# Nanobody mutations against a DUF2513 domain-containing protein

The target was a DUF2513 domain-containing protein from the Rhizobium/Agrobacterium group.

Target sequence: MKTQDSPENWREIGSQVMRDLLLQIEKFDQGYGGDIEIETGDHEPQVVAEHLRLLLEARLIEGDAVPDDEYAFDHILPTRLTWSGHDFLETVRDPEIWKKTKEGALSARGFTLDLMQDLAKGFIKKQIEERTGIAL

Starting nanobody (both chains numbered sequentially): QVQLVESGGGLVQAGGSLRLSCAASGYTGPPLFVGWYRQAPGKERELVAGIIWVINETYYADSVKGRFTISRDNAKNTVYLQMNSLKPEDTAVYYCAALLSIESEGPYWGQGTQVTVSS

All structures and binding effects below are computed predictions and would need to be confirmed by experiment.

## Round 1: Phe33 to Val, Ile52 to Val and Ile102 to Arg

Mutating Phe33 to Val (CDR1), Ile52 to Val (CDR2) and Ile102 to Arg (CDR3) appeared detrimental to predicted binding. The mutations shrank two hydrophobic side chains and replaced another with a charged one. Neither design could be placed reliably on the target, so contacts offered no explanation. The starting design remained the reference.

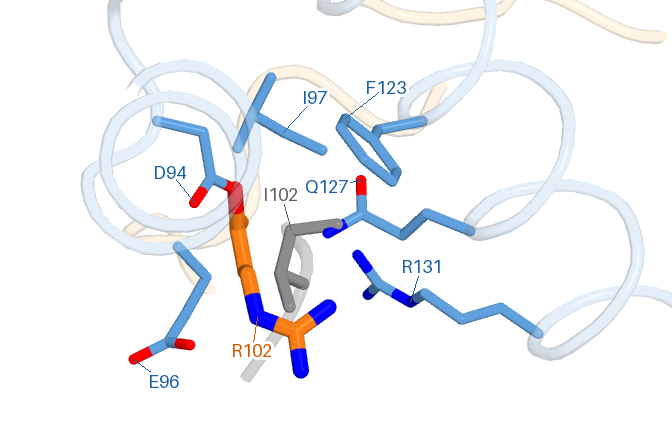
Ile102 to Arg, with the old side chain in gray, the new one in orange and target residues, including Glu96, Ile97 and Arg131, in blue. Dashes in these pictures mark polar contacts in a single prediction; the discussion ignores those that don't recur across predictions.

## Round 2: Trp53 to Phe, Ile102 to Phe and Glu103 to Ser

Under Trp53 to Phe (CDR2), Ile102 to Phe and Glu103 to Ser (both CDR3), predicted affinity hardly moved. The binding mode remained uncertain, and the mutations were not kept.

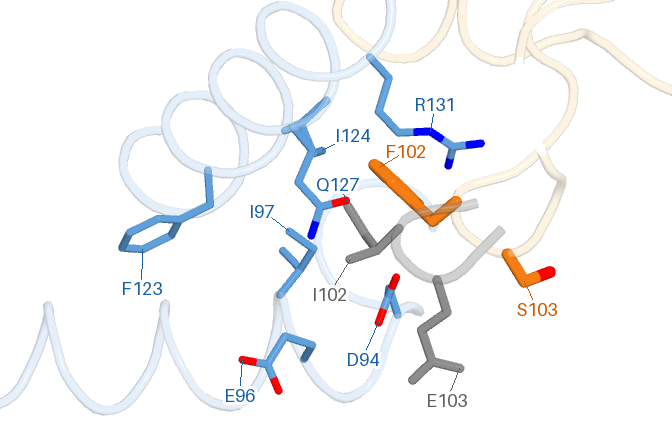
Ile102 to Phe and Glu103 to Ser, with target Asp94, Glu96, Phe123 and Gln127.

## Round 3: Ile55 to Leu and Pro107 to Phe

For Ile55 to Leu (CDR2) with Pro107 to Phe (CDR3), the result was a gain in predicted binding over the reference. A defined pose emerged, with Leu55 against target Lys121 and Lys125, and Phe107 against target Arg131. Lysine and arginine have long aliphatic stems that can support hydrophobic side chains, which may explain the gain, although the two contributions could not be separated. This variant became the reference.

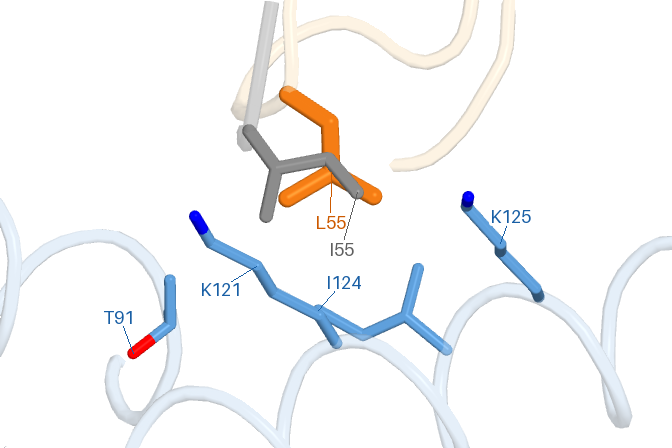
Ile55 to Leu, with target Thr91, Lys121, Ile124 and Lys125.

## Round 4: Pro30 to Ile and Ile102 to Glu

Pro30 to Ile (CDR1) with Ile102 to Glu appeared to weaken modelled binding. In the reference, Pro30 only grazed target Glu90, whereas Ile102 lay against target Glu96, Ile97, Phe123 and Gln127 and made a backbone hydrogen bond with Arg131. The variant had no dependable pose and was dropped. A carboxylate near Glu96 and these nonpolar residues was a plausible cause, though not an isolated one.

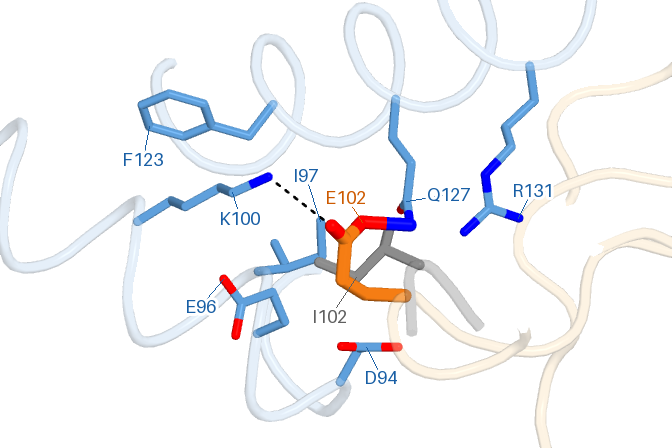
Ile102 to Glu, with target Glu96, Ile97, Phe123 and Gln127.

## Round 5: Ser101 to Phe and Ser104 to Asn

Under Ser101 to Phe and Ser104 to Asn, both in CDR3, computed affinity stayed about level. Phe101, like the serine, only brushed target Asp94 and Arg131. Asn104 lost the backbone hydrogen bond with Arg131, and binder Leu32 lost its packing with target Ile128. The contacts did not explain why these losses cost so little. The reference was unchanged.

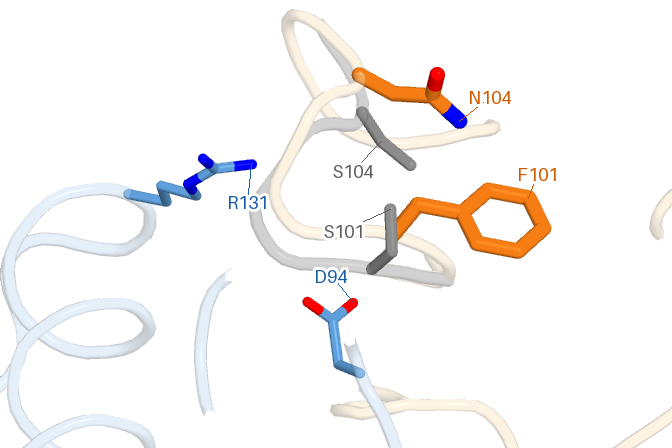
Ser101 to Phe and Ser104 to Asn, with target Asp94 and Arg131.

## Round 6: Val54 to Ala and Glu57 to Gln

The CDR2 variant carrying Val54 to Ala and Glu57 to Gln surpassed the reference in predicted binding. Ala54 kept the contact with target Glu90 but not Thr91. Gln57 gave up a salt bridge with target Lys125, only skimming that residue and Leu136. Elsewhere, binder Leu32 lost its packing with target Ile128, and binder Glu103 was no longer close to the like-charged target Asp94. Reduced repulsion may have helped, but the contacts did not clearly account for the gain. Both mutations were carried forward.

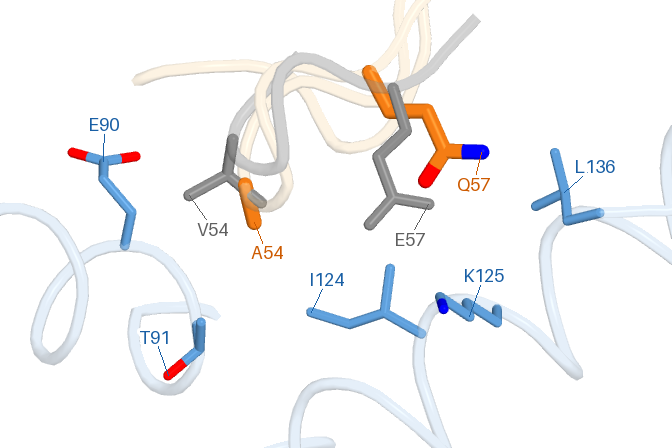
Val54 to Ala and Glu57 to Gln, with target Glu90, Thr91, Lys125 and Leu136.

## Round 7: Leu55 to Ile and Ile102 to Arg

Leu55 to Ile with Ile102 to Arg appeared highly detrimental to predicted binding. Leu55 had rested on target Lys121, Ile124 and Lys125, and Ile102 on target Glu96, Ile97 and Gln127. The variant could no longer be placed reliably and was discarded. Arg102 would have put a positive charge near target Arg131 and the nonpolar Ile97, although the change at position 55 may also have contributed.

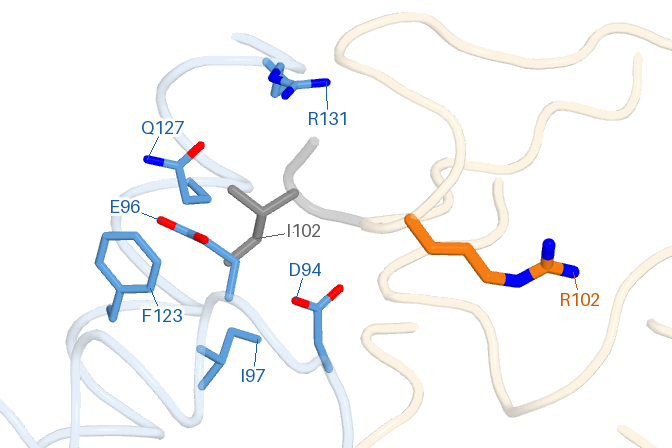
Ile102 to Arg, with the variant laid onto the earlier design's pose beside target Glu96, Ile97 and Arg131.

## Round 8: Ile102 to Tyr

Under Ile102 to Tyr alone, predicted affinity moved upward. Tyr102 retained the packing with target Glu96, Ile97 and Gln127 and the backbone hydrogen bond with Arg131. It also reached target Lys100 and added backbone hydrogen bonds with Asp94 and Gln127, while binder Leu55 lost contact with target Ile124. A large, uncharged ring with a polar tip probably suited this mixture of nonpolar and polar groups. The variant became the reference.

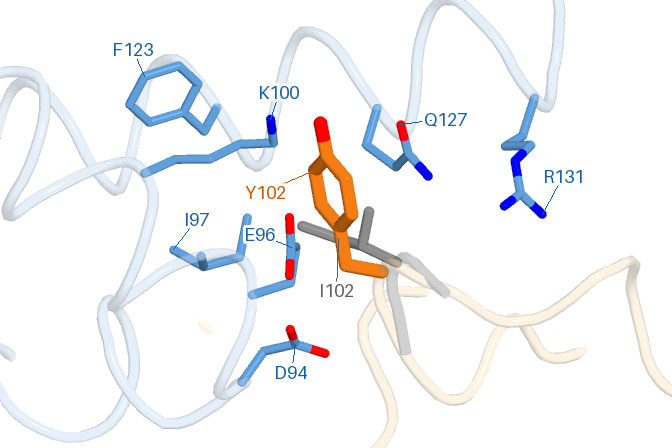
Ile102 to Tyr, with target Asp94, Glu96, Ile97, Lys100, Gln127 and Arg131.

## Round 9: Pro30 to Ser and Tyr102 to Arg

For Pro30 to Ser with Tyr102 to Arg, the result was a large loss in predicted binding. Pro30 had lain against target Arg93, whereas Ser30 only grazed Glu90. Arg102 kept just the backbone hydrogen bond with target Asp94 and none of the tyrosine's packing. Binder Leu47, Glu103 and Ser104 also lost their contacts with target Thr132, Glu96 and Arg131, respectively. Removing the ring probably loosened CDR3, and neither mutation was kept.

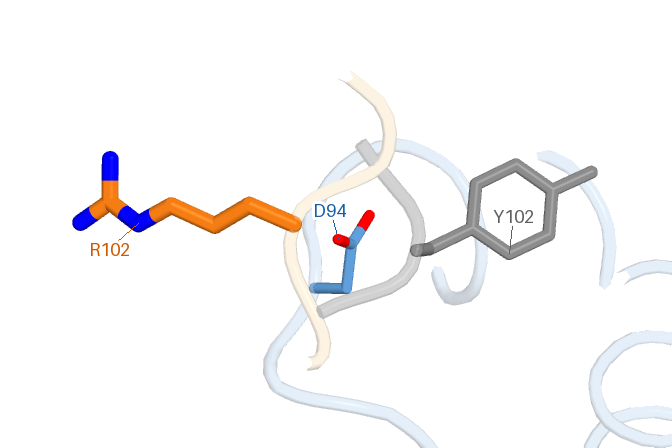
Tyr102 to Arg beside target Asp94, with the old binder laid onto the new pose.

## Round 10: Leu32 to Asp and Ile52 to Phe

Leu32 to Asp (CDR1) with Ile52 to Phe appeared very damaging to modelled binding. Leu32 had lightly touched target Asp94 and Ile128, and Ile52 had sat against Ile128 and Leu136. No reliable pose remained. Asp32 may have been repelled by Asp94 or poorly solvated beside Ile128, and Phe52 may have been too bulky. The reference stood.

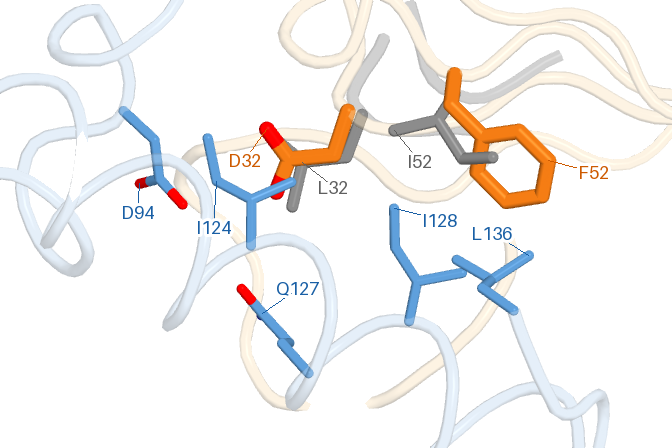
Ile52 to Phe and Leu32 to Asp, with target Asp94, Ile128 and Leu136.

## Round 11: Phe33 to Asn and Ser104 to Arg

Under Phe33 to Asn and Ser104 to Arg, predicted affinity fell sharply. Phe33 had covered target Ile128 and Thr132, but the smaller, polar Asn33 reached only Ile128. Arg104 lost the backbone hydrogen bond with target Arg131, perhaps through charge repulsion. Binder Leu47 lost target Thr132, and Tyr102 lost its packing with Lys100 and its hydrogen bond with Gln127. New packing by binder Ile52, Tyr59 and Leu99 evidently did not compensate, and the variant was dropped.

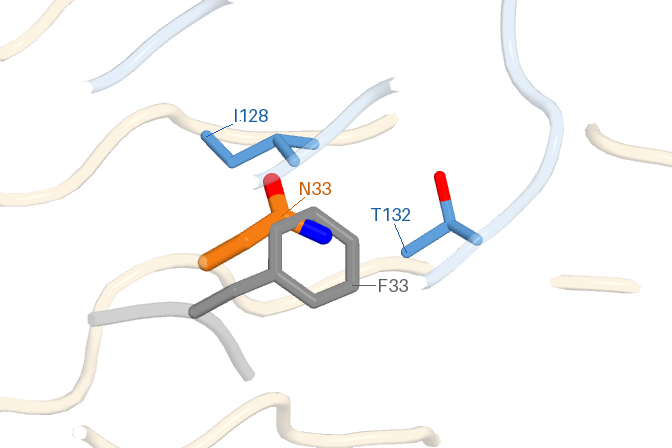
Phe33 to Asn, with target Ile128 and Thr132.

## Round 12: Pro30 to Ser, Ile52 to Val and Glu103 to Ser

Combining Pro30 to Ser, Ile52 to Val and Glu103 to Ser gave a predicted gain over the reference. Ser30 exchanged packing with target Arg93 for a hydrogen bond to Glu90, and Val52 preserved the contacts with target Ile128 and Leu136. Ser103 only brushed target Glu96, where the glutamate had pressed against a like charge. A backbone hydrogen bond with target Arg131 was lost at binder Tyr102 and gained at Glu105, and binder Leu47 left target Thr132. The bond at Ser30 and the relief of repulsion were both plausible contributors. All three mutations were carried forward.

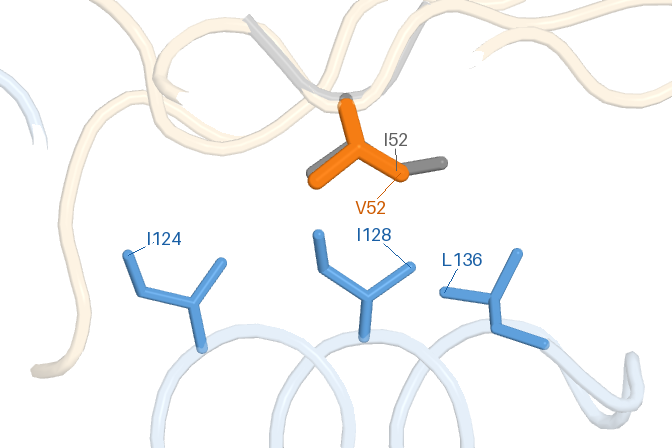
Ile52 to Val, with target Ile124, Ile128 and Leu136.

## Round 13: Leu32 to Val

Leu32 to Val appeared strongly detrimental to predicted binding. In the current reference, Leu32 spanned target Ile124, Gln127 and Ile128, whereas the shorter valine reached only Ile128. Binder Tyr102 gained packing with target Asp94 and Ile124 but lost Glu96, Lys100 and its hydrogen bond with Asp94. This suggested that leucine's length both covered the target helix and helped position Tyr102. Leu32 was retained.

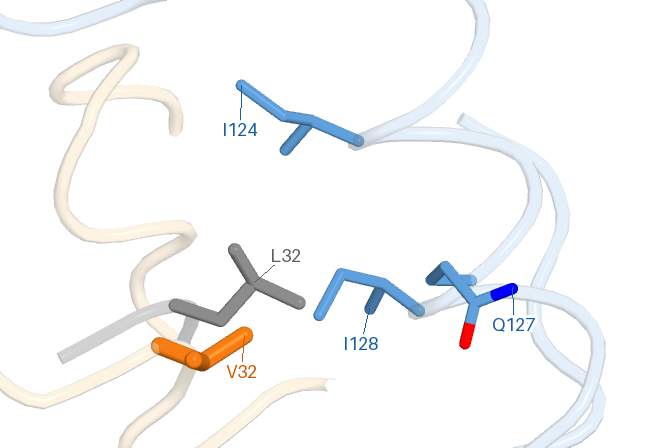
Leu32 to Val, with target Ile124, Gln127 and Ile128.

## Round 14: Tyr102 to Phe and Gly106 to Ala

Under Tyr102 to Phe and Gly106 to Ala, both in CDR3, computed affinity dropped steeply. Phe102 lost target Glu96, Lys100 and the hydrogen bond with Gln127, settling instead toward Asp94, Ile124, Ile128 and Arg131. Ala106 lacked the glycine's light contact with Arg131, and the backbone hydrogen bond with that residue passed from binder Glu105 to Phe102. Either the missing hydroxyl or a less flexible loop could have been responsible. Neither mutation was adopted.

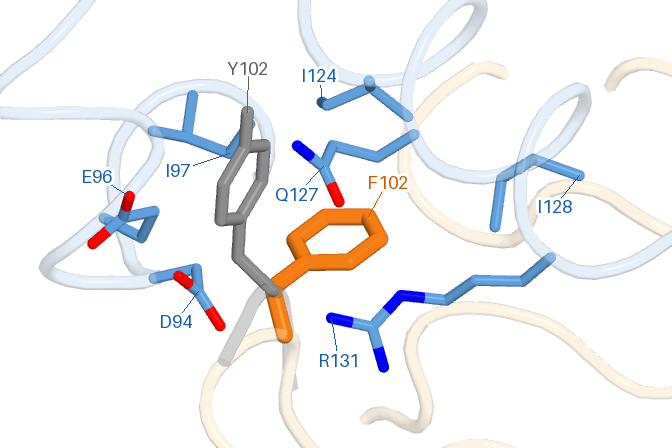
Tyr102 to Phe, with target Glu96, Ile97, Ile124, Gln127 and Ile128.

## Round 15: Leu55 to Val

For Leu55 to Val, the result was approximate parity with the reference in predicted binding. Val55 still rested on target Lys121 but no longer reached Lys125, suggesting that the latter contact added little in this background. Leu55 stayed in the reference.

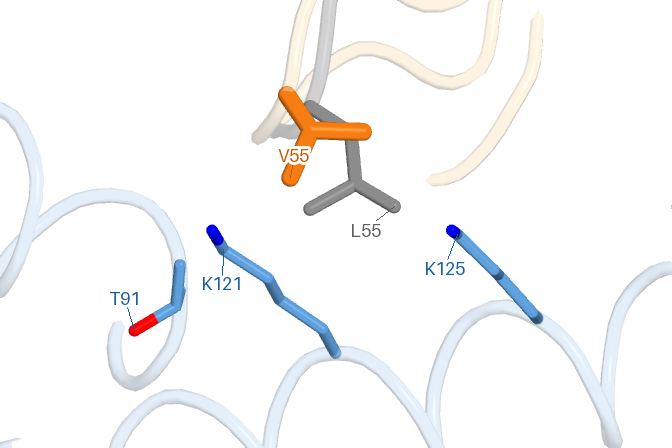
Leu55 to Val, with target Thr91, Lys121 and Lys125.

## Round 16: Tyr59 to Gly

Tyr59 to Gly (CDR2) appeared unfavorable for predicted binding. The tyrosine had lain against Ile134 in the target's C-terminal loop, whereas glycine only skimmed Ile134, Ala135 and Leu136. Binder Phe33 and Gln57 gained packing with Ile134 and Leu136, respectively, but apparently could not replace the ring. Tyr59 was retained.

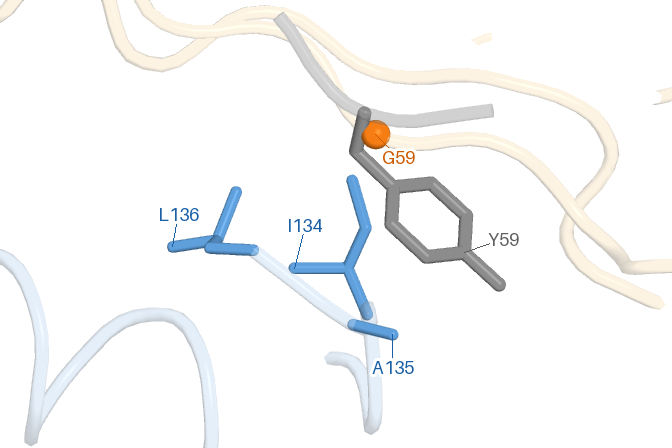
Tyr59 to Gly, with target Ile134, Ala135 and Leu136.

## Round 17: Ala54 to Val

Under Ala54 to Val, predicted affinity moved downward. Both side chains lay against target Glu90, so the contacts did not explain the loss. This isolated reversion did suggest that alanine had contributed to the gain in round 6, perhaps because valine crowded the site. Ala54 was kept.

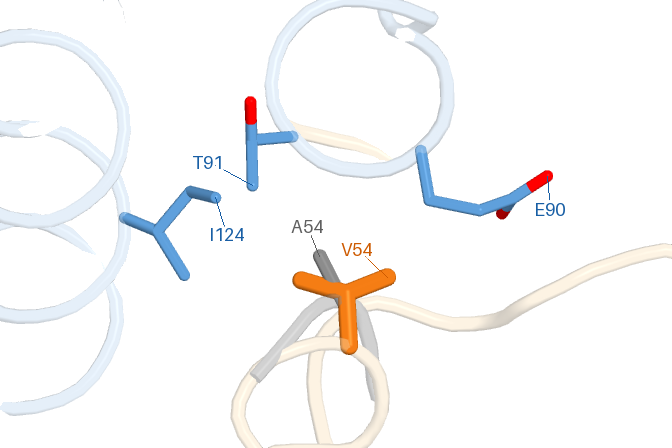
Ala54 to Val, with target Glu90, Thr91 and Ile124.

## Round 18: Phe33 to Val and Ser104 to Met

The variant with Phe33 to Val and Ser104 to Met fell far below the reference in predicted binding. Phe33 had packed against target Ile128 and Thr132, and Ser104 had made a backbone hydrogen bond with Arg131, but the variant had no dependable pose. Loss of the ring was a likely factor, though both this round and round 11 changed positions 33 and 104 together. The mutations were discarded.

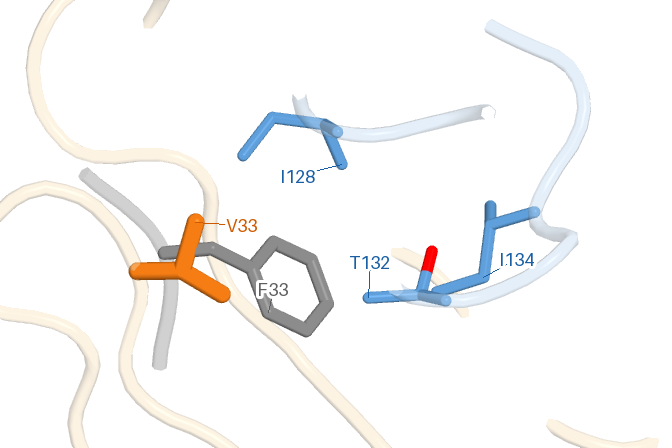
Phe33 to Val, with target Ile128, Thr132 and Ile134.

## Final design and the target's preferences

The best design came from round 12. It was predicted to bind far better than the starting nanobody, through a confidently modelled interface. It carried Pro30 to Ser, Ile52 to Val, Val54 to Ala, Ile55 to Leu, Glu57 to Gln, Ile102 to Tyr, Glu103 to Ser and Pro107 to Phe.

Final sequence: QVQLVESGGGLVQAGGSLRLSCAASGYTGSPLFVGWYRQAPGKERELVAGIVWALNQTYYADSVKGRFTISRDNAKNTVYLQMNSLKPEDTAVYYCAALLSYSSEGFYWGQGTQVTVSS

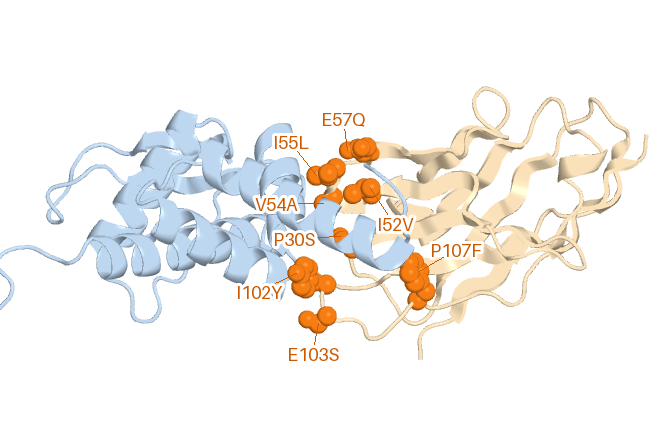
The whole final complex, with the target in pale blue, the binder in pale orange and side chains that differ from the start as orange spheres.

The predictions favored hydrophobic coverage of the target helix around Ile128 and the loop after it. Binder Leu32 spanned target Ile124, Gln127 and Ile128, while Phe33 and Val52 also converged on Ile128. Tyr59 and framework Leu47 covered target Ile134, and either leucine or valine at position 55 served against target Lys121.

In CDR3, the predictions favored tyrosine at position 102, against target Glu96, Ile97, Lys100 and Gln127. Target Arg131 was engaged through packing by binder Leu99 and Phe107 and through backbone hydrogen bonds with Ser104 and Glu105. Small, neutral side chains suited the acidic patches, with binder Ala54 and Ser30 at target Glu90 and Ser103 near Glu96.

The predictions disfavored shortening Leu32, removing the Tyr59 ring and enlarging Ala54, each tested alone. On the weaker evidence of combined mutations, they also argued against a charge at position 32 or 102, a smaller side chain at position 33, a bulky ring at position 52 and an acidic residue facing target Asp94 or Glu96.